Substitutions in a minibinder against a putative Se/S carrier protein-like domain

The target was the putative Se/S carrier protein-like domain-containing protein.

Target sequence: MRRKRQYIVLSFASTARAMGWEKECAARGIPGRLIPLPSEITAGCGLGWRMPPEDWQAWQSQLNDAGYDAATPVEQ

Starting binder, 72 residues: MDSLEEEIEEIIEDFKEFVEHNDDEEAIERLYRVFEKYVERRAPENEELYLKVKETLKEIVKEVMEKRRKKR

Structure prediction before any mutation:
């Protein structure tokens, strides 16, 4: 049985935007990875970016205009 | 997530879920490459693990595509 953790999930208008987000995060060392969009998030392209909430807080102001649609807290 | 093994299992499960619910082959190939590189970055000195994960992700695509063909 896996331990559940709190995350922030970013959603995107298209898979191309989600992939671009991943590439930028990898280049800048921003923690996180792509996931299938959780079912409780009803809008988006089927991919999300999952990151720890503390990392979202640390990076959020630098990323506000970077091409995601929404940030949603989830437990996974 | 306390171990690399647990993270790898989660990536495999996430990839399978995406492939089962998406038939966009280009998006599937792109996600495969993203996950492949992610595992390589997490275990750069473990070629055996990298190759095992790579083959596992390939088998997932093969299995799902065969099930889709049979349902037609």
């Amino acid at each position: 049985m896996r331990r559940k953790r709190q995350y922030i999930v970013l959603s995107f208008a298209s898979t191309a935007r989600a992939m671009g987000w991943e590439k930028e995060c990898a280049a800048r060392g921003i923690p996180g990875r792509l996931i299938p969009l959780p079912s409780e998030i009803t809008a988006g392209c089927g991919l999300g970016w999952r990151m720890p909430p503390e990392d979202w807080q640390a990076w959020q102001s630098q990323l506000n205009d970077a091409g995601y649609d929404a940030a949603t807290p989830v437990e996974q | 997530m306390d171990s690399l093994e647990e993270e790898i299992e989660e990536i495999i499960e996430d990839f399978k879920e995406f492939v089962e619910h998406n038939d966009d082959e280009e998006a599937i190939e792109r996600l495969y490459r993203v996950f492949e590189k992610y595992v390589e970055r997490r275990a750069p000195e473990n070629e055996e693990l990298y190759l095992k994960v790579k083959e596992t992700l390939k088998e997932i695509v093969k299995e799902v595509m065969e099930k889709r063909r049979k349902k037609r």

All structures and outcomes below were computed, and none was measured in an experiment.

1. Binder arginine 41 was changed to glutamine. All told, this variant was predicted to bind the target far more weakly than the starting design. Arg41, on the second helix, had formed a salt bridge with target Glu22, and with glutamine no reliable binding pose emerged. Glutamine can hydrogen-bond but is shorter and uncharged, which suggested that the charge pair mattered. The starting design remained the best so far.

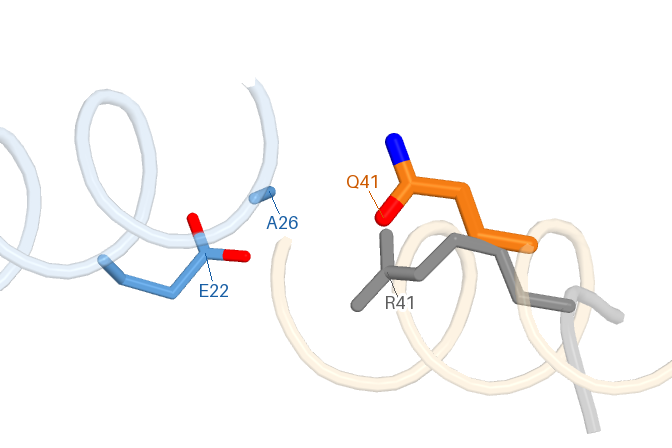
Arginine 41 to glutamine near target Glu22 and Ala26, with the old side chain gray, the new one orange and target residues blue. Dashes in these pictures mark polar contacts in a single prediction; only those that persist from model to model count as bonds in the text.

2. With glutamate 6 to lysine and leucine 31 to glutamate, the binder was expected to bind much less avidly. Binder Glu6, on the first helix, had made no consistent contact, whereas Leu31, on the second, had rested against target Met19, Leu34 and Leu47. The variant could not be placed with confidence. A carboxylate on that hydrophobic patch was a likely cost, although the charge reversal may have contributed. Both were dropped.

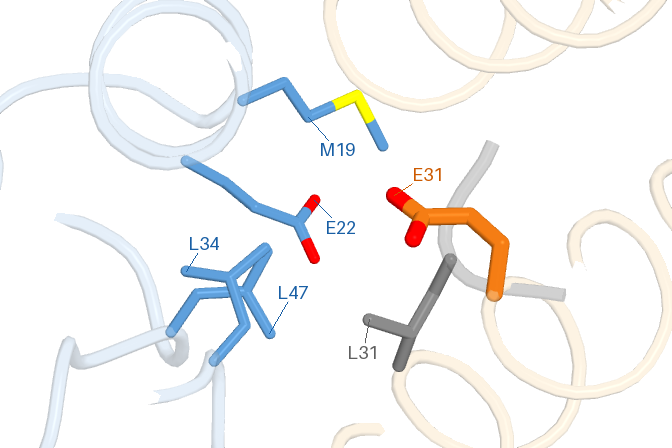
Leucine 31 to glutamate, with target Met19, Glu22, Leu34 and Leu47.

3. When glutamate 10 to arginine and phenylalanine 18 to glycine were modeled, the complex was greatly destabilized. On the binder's first helix, Glu10 had paired with target Arg33 and Arg50, and Phe18 had leaned on target Leu47. No dependable pose remained. Arginine would repel the former partners, while glycine would remove a hydrophobic contact and loosen the helix, so either could have been responsible. Neither was kept.

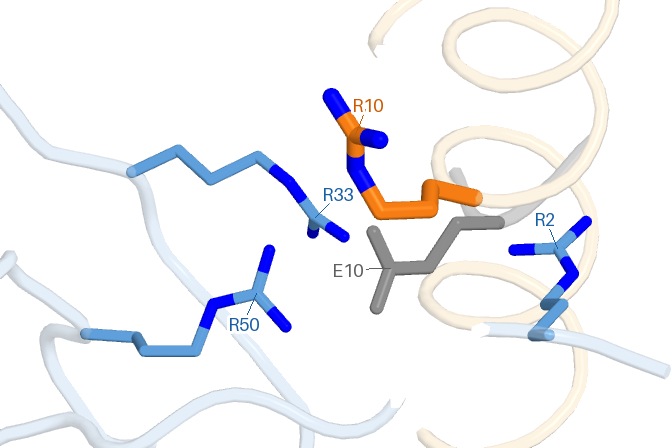
Glutamate 10 to arginine, overlaid on the earlier pose, with target Arg2, Arg33 and Arg50.

4. Per the model, glutamate 10 to asparagine with leucine 31 to arginine probably impaired recognition severely. No convincing complex formed. Neutral Asn10 could not replace the binder's salt bridges to target Arg33 and Arg50, and Arg31 brought a charge to where leucine had met target Met19, Leu34 and Leu47. The two effects could not be separated, and the starting design stood.

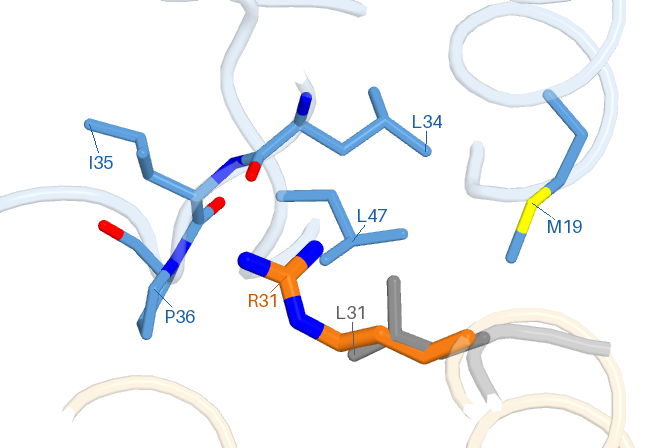
Leucine 31 to arginine, overlaid on the earlier pose, with target Met19, Leu34, Ile35, Pro36 and Leu47.

5. Overall, the aspartate 14 to glycine variant was predicted to bind far more weakly, and it was discarded. Binder Asp14, one helical turn beyond Glu10, had made a salt bridge with target Arg33 and touched target Pro36. With glycine the pose became uncertain, plausibly because both contacts were removed and the helix was made more flexible.

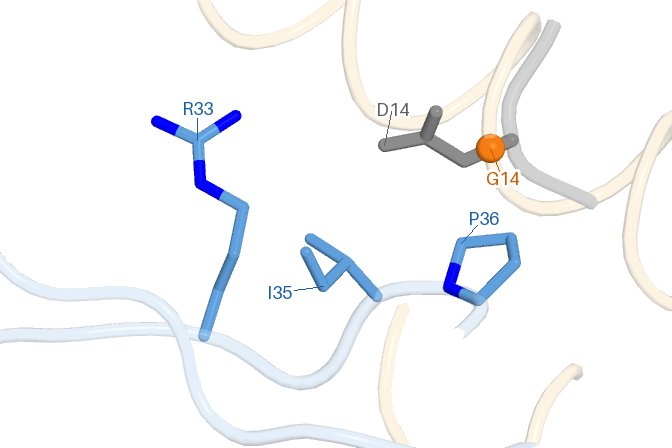
Aspartate 14 to glycine, with target Arg33, Ile35 and Pro36.

6. With isoleucine 11 to tryptophan, predicted binding was much less avid. Binder Ile11 had lain against target Arg33, whose long side chain offers a nonpolar surface as well as a charge. Tryptophan gave no trustworthy pose, perhaps because its large ring crowded the arginine and the acidic binder residues around it. Isoleucine was retained.

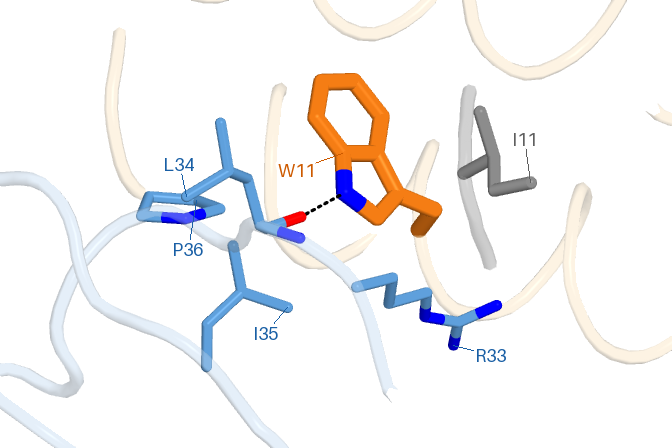
Isoleucine 11 to tryptophan, with target Arg33, Leu34, Ile35 and Pro36.

7. When glutamate 9 to proline was modeled, the complex was stabilized. Neither residue at this first-helix position made lasting contact with the target, but binder Glu7 gained a salt bridge to target Arg33. Proline usually disturbs helices, yet this near the start of one it may have adjusted the backbone enough to bring Glu7 within reach. This became the best design so far.

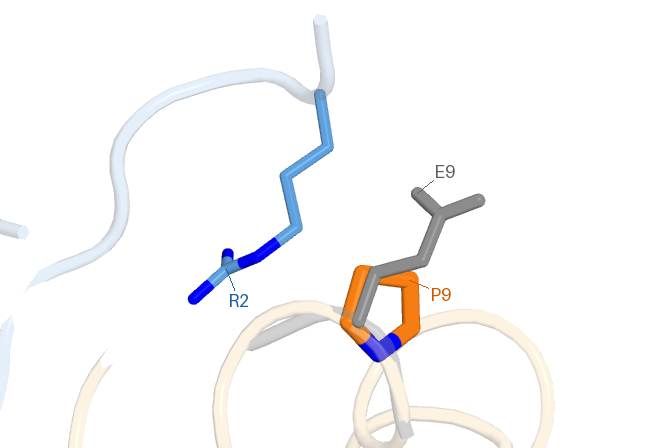
Glutamate 9 to proline, with target Arg2.

8. Per the model, valine 34 to isoleucine probably enhanced recognition. In the best design so far, binder Val34 on the second helix had touched target Glu22. Isoleucine kept that contact and also reached target Met19 and Leu34. Its extra carbon seemed to fill space at the hydrophobic patch while preserving valine's branched shape. Ile34 was carried forward with Pro9.

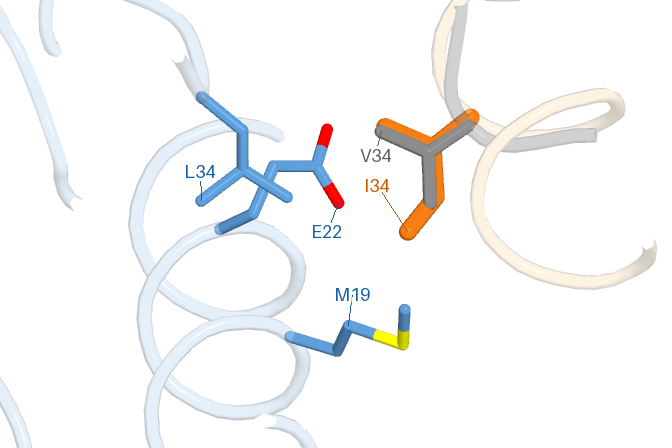
Valine 34 to isoleucine, with target Met19, Glu22 and Leu34.

9. All told, the variant with aspartate 2 to methionine and glutamate 17 to leucine was predicted to bind more strongly. Asp2, in the binder's N-terminal loop, had formed salt bridges with target Arg2 and Arg5, packed against Arg5 and hydrogen-bonded to target Tyr7. Methionine kept only the packing, and binder Glu10 also stopped packing against target Arg2. On the first helix, Leu17 touched target Pro36 as Glu17 had. Leucine may have suited the nonpolar proline ring better, but the contacts did not clearly explain the gain, and neither substitution was tested alone. Both joined the best design so far.

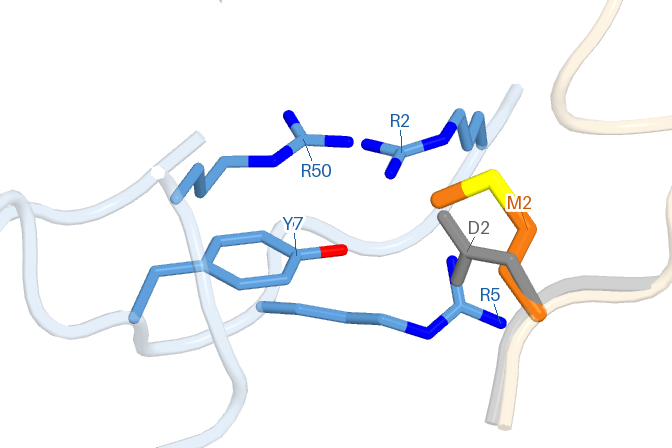
Aspartate 2 to methionine, with target Arg2, Arg5, Tyr7 and Arg50.

10. With lysine 37 to arginine, the binder was expected to bind about as well as the best design so far. Neither side chain at this second-helix position engaged the target consistently, and the positive charge was conserved, so little change was understandable. Lys37 stayed.

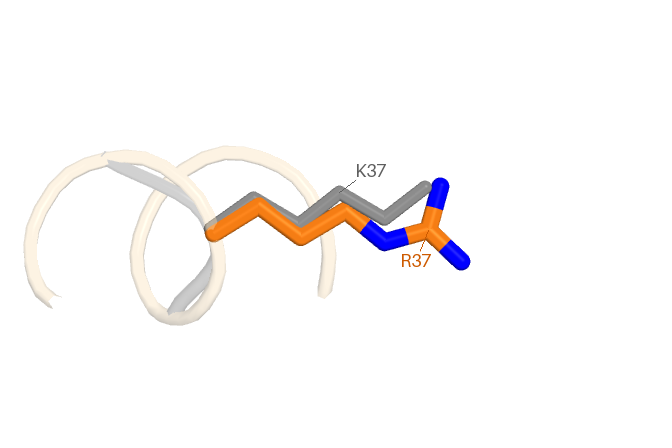
Lysine 37 to arginine, with no target residue close enough to be drawn.

11. When phenylalanine 18 to leucine was modeled, the stability of the complex was essentially unaffected. Binder Phe18 had touched target Leu47, and leucine reached Ile35 and Pro36 as well. Elsewhere, binder Leu31 traded target Leu34 and Leu47 for Met19, and binder Arg41 picked up target Ala26. The packing appeared to be redistributed with no net benefit, suggesting that an aromatic ring was not essential here. The substitution was not adopted.

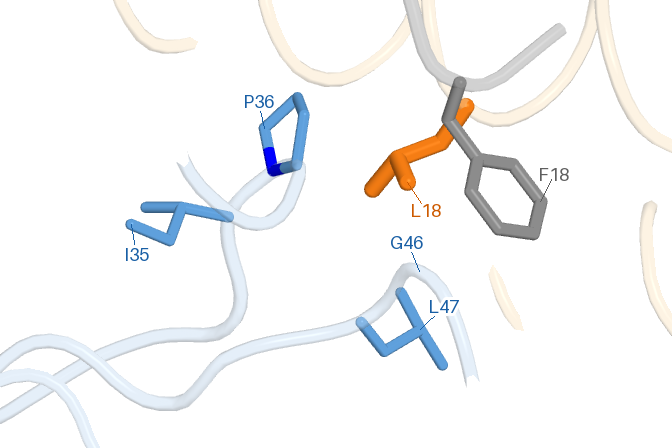
Phenylalanine 18 to leucine, with target Ile35, Pro36, Gly46 and Leu47.

12. Per the model, arginine 41 to proline probably impaired recognition severely. The binder lost the side chain that paired with target Glu22, and no credible pose was found. Proline may also have distorted the second helix, but glutamine had fared similarly, so the missing salt bridge was the simplest shared explanation. Arg41 was kept.

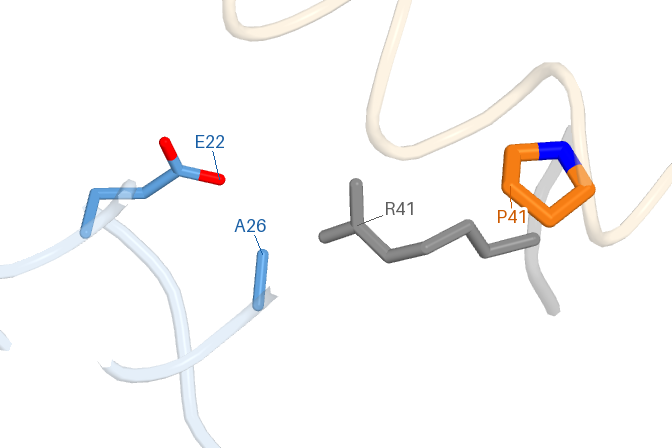
Arginine 41 to proline, overlaid on the earlier pose, with target Glu22 and Ala26.

13. Taken together, glutamate 7 to tryptophan and arginine 30 to alanine gave a variant predicted to bind far more weakly. Binder Glu7 had paired with target Arg33, and Arg30, on the second helix, had lain against target Met19. Neither replacement held a contact. The binder shifted, losing its salt bridges from Glu6 to target Arg5 and from Arg41 to target Glu22, along with the contact between Ile34 and target Met19. Either substitution could have started this movement, and both were rejected.

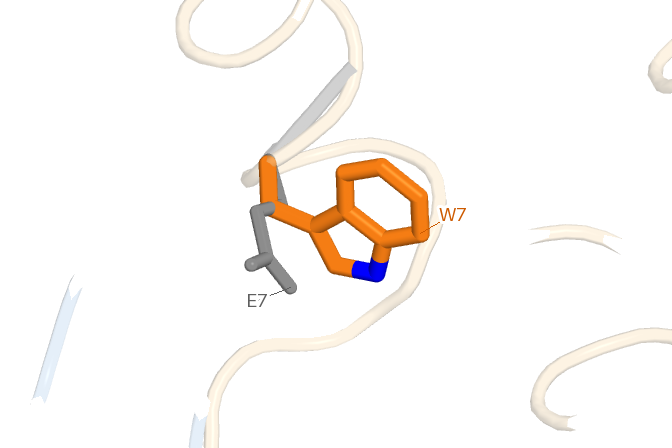
Glutamate 7 to tryptophan, with the old binder overlaid on the new pose and no target residue close enough to be drawn.

14. With glutamate 10 to leucine, the binder was expected to bind much less avidly. In the best design so far, Glu10 formed salt bridges with target Arg2, Arg33 and Arg50, and with leucine no reliable pose was obtained. This design isolated the position. Since leucine is similar in size and favors helices, the loss pointed to a need for negative charge among these arginines. Glu10 stayed.

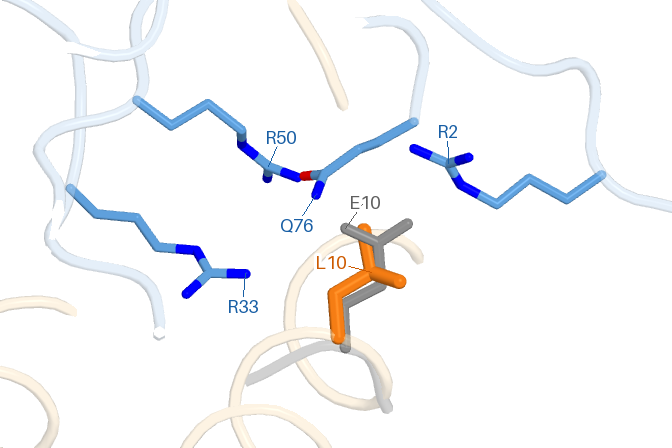
Glutamate 10 to leucine, overlaid on the earlier pose, with target Arg2, Arg33, Arg50 and Gln76.

15. When phenylalanine 18 to serine and leucine 31 to phenylalanine were modeled, the complex was greatly destabilized. Both original binder residues had met target Leu47, and Leu31 had also met target Leu34. The variant could not be positioned reliably. Small, polar serine may have left the patch uncovered, while a rigid ring at 31 may have fitted poorly. Their shares were unknown, and neither was kept.

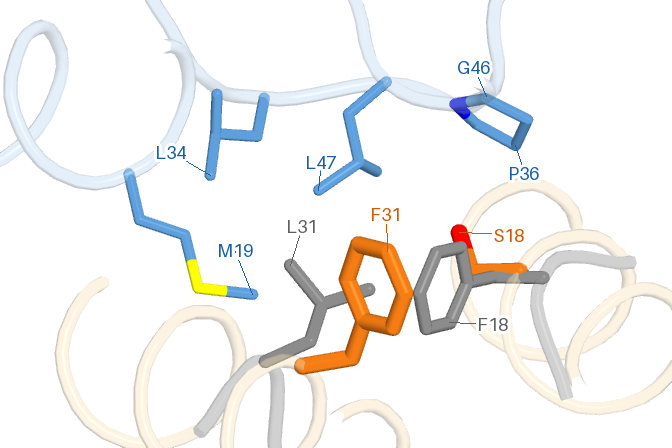
Leucine 31 to phenylalanine and phenylalanine 18 to serine, overlaid on the earlier pose, with target Met19, Leu34, Pro36, Gly46 and Leu47.

16. Per the model, proline 9 back to glutamate with alanine 27 to methionine probably impaired recognition. Binder position 9 again made no steady contact. On the second helix, Ala27 had only grazed target Met19, whereas methionine packed against both Thr15 and Met19, and binder Leu31 moved from target Leu34 to Met19. The salt bridge from binder Glu7 to target Arg33, which had arrived with Pro9, disappeared. That fitted an indirect role for proline, although the effect of Met27 alone was unknown. Pro9 and Ala27 remained.

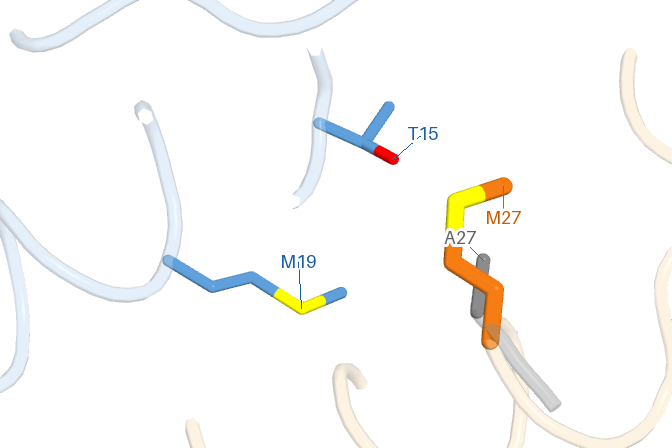
Alanine 27 to methionine, with target Thr15 and Met19.

17. All told, the variant with leucine 31 to phenylalanine and isoleucine 34 to tyrosine was predicted to bind far more weakly. Binder Phe31 still touched target Leu34 and Leu47 and added Ile35 and Pro36. Binder Tyr34 kept target Glu22 and Leu34, gave up Met19, reached Arg33 and hydrogen-bonded to the backbone of Leu34. However, binder Leu17 lost target Pro36, and binder Phe35 lost target Leu34. The two rings may have made their new contacts at the expense of their neighbors' fit. The pair was discarded.

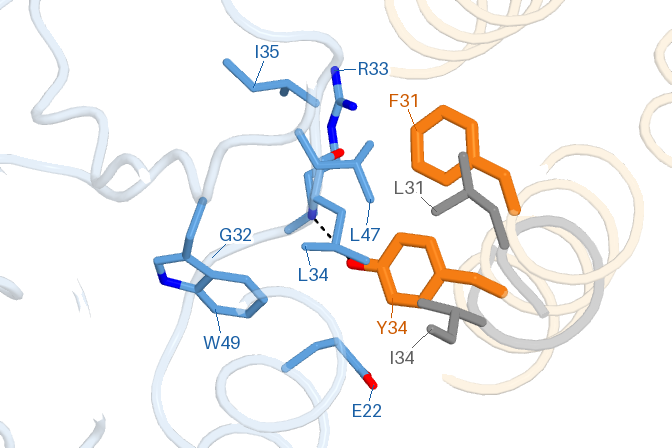
Isoleucine 34 to tyrosine and leucine 31 to phenylalanine, with target Glu22, Gly32, Arg33, Leu34, Ile35, Leu47 and Trp49.

18. With asparagine 46 to aspartate, predicted binding was much as before. This binder loop position had no regular contact with the target in either form, so the added charge apparently found no partner. The substitution was not carried forward.

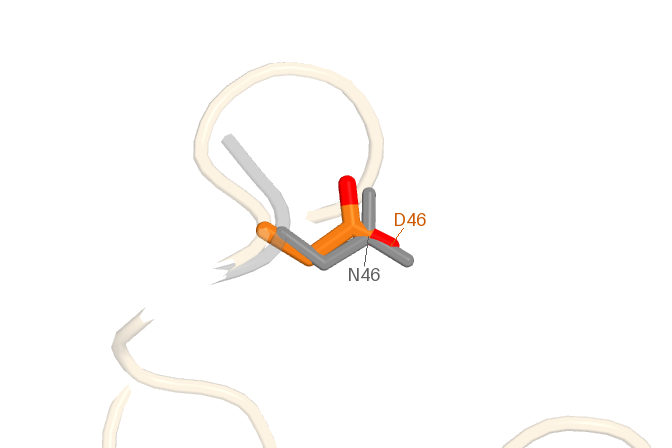
Asparagine 46 to aspartate, with no target residue close enough to be drawn.

The best design overall was design 9, which combined aspartate 2 to methionine, glutamate 9 to proline, glutamate 17 to leucine and valine 34 to isoleucine. It had a confidently modeled interface and was predicted to bind far better than the start.

Final binder: MMSLEEEIPEIIEDFKLFVEHNDDEEAIERLYRIFEKYVERRAPENEELYLKVKETLKEIVKEVMEKRRKKR

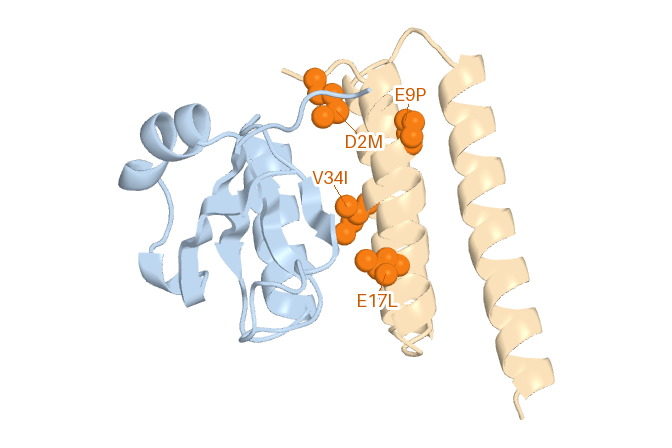
The whole final complex, with the target pale blue, the binder pale orange and the side chains that differ from the start as orange spheres.

The predictions favored an acidic first helix facing the target's arginines. Binder Glu10 paired with target Arg2, Arg33 and Arg50, Glu7 and Asp14 with Arg33, and Glu6 with Arg5. Single substitutions supported Glu10 and Asp14 most directly. Binder Ile11 and Tyr38 packed against target Arg33, and Pro9 seemed to help indirectly. On the second helix, the predictions favored positively charged Arg41 opposite target Glu22.

They also favored well-fitted nonpolar packing on target Met19, Leu34, Pro36 and Leu47, supplied by binder Leu17, Phe18, Leu31, Ile34 and Phe35, with Arg30 also lying against Met19. Isoleucine was preferred to valine at 34, and leucine served about as well as phenylalanine at 18. The changes to avoid were removing the charged side chains at binder positions 10, 14 or 41 and placing tryptophan at 11. Charged residues at 31, glycine or serine at 18, and aromatic rings at 31 and 34 also looked unfavorable, although each was seen only alongside a second substitution.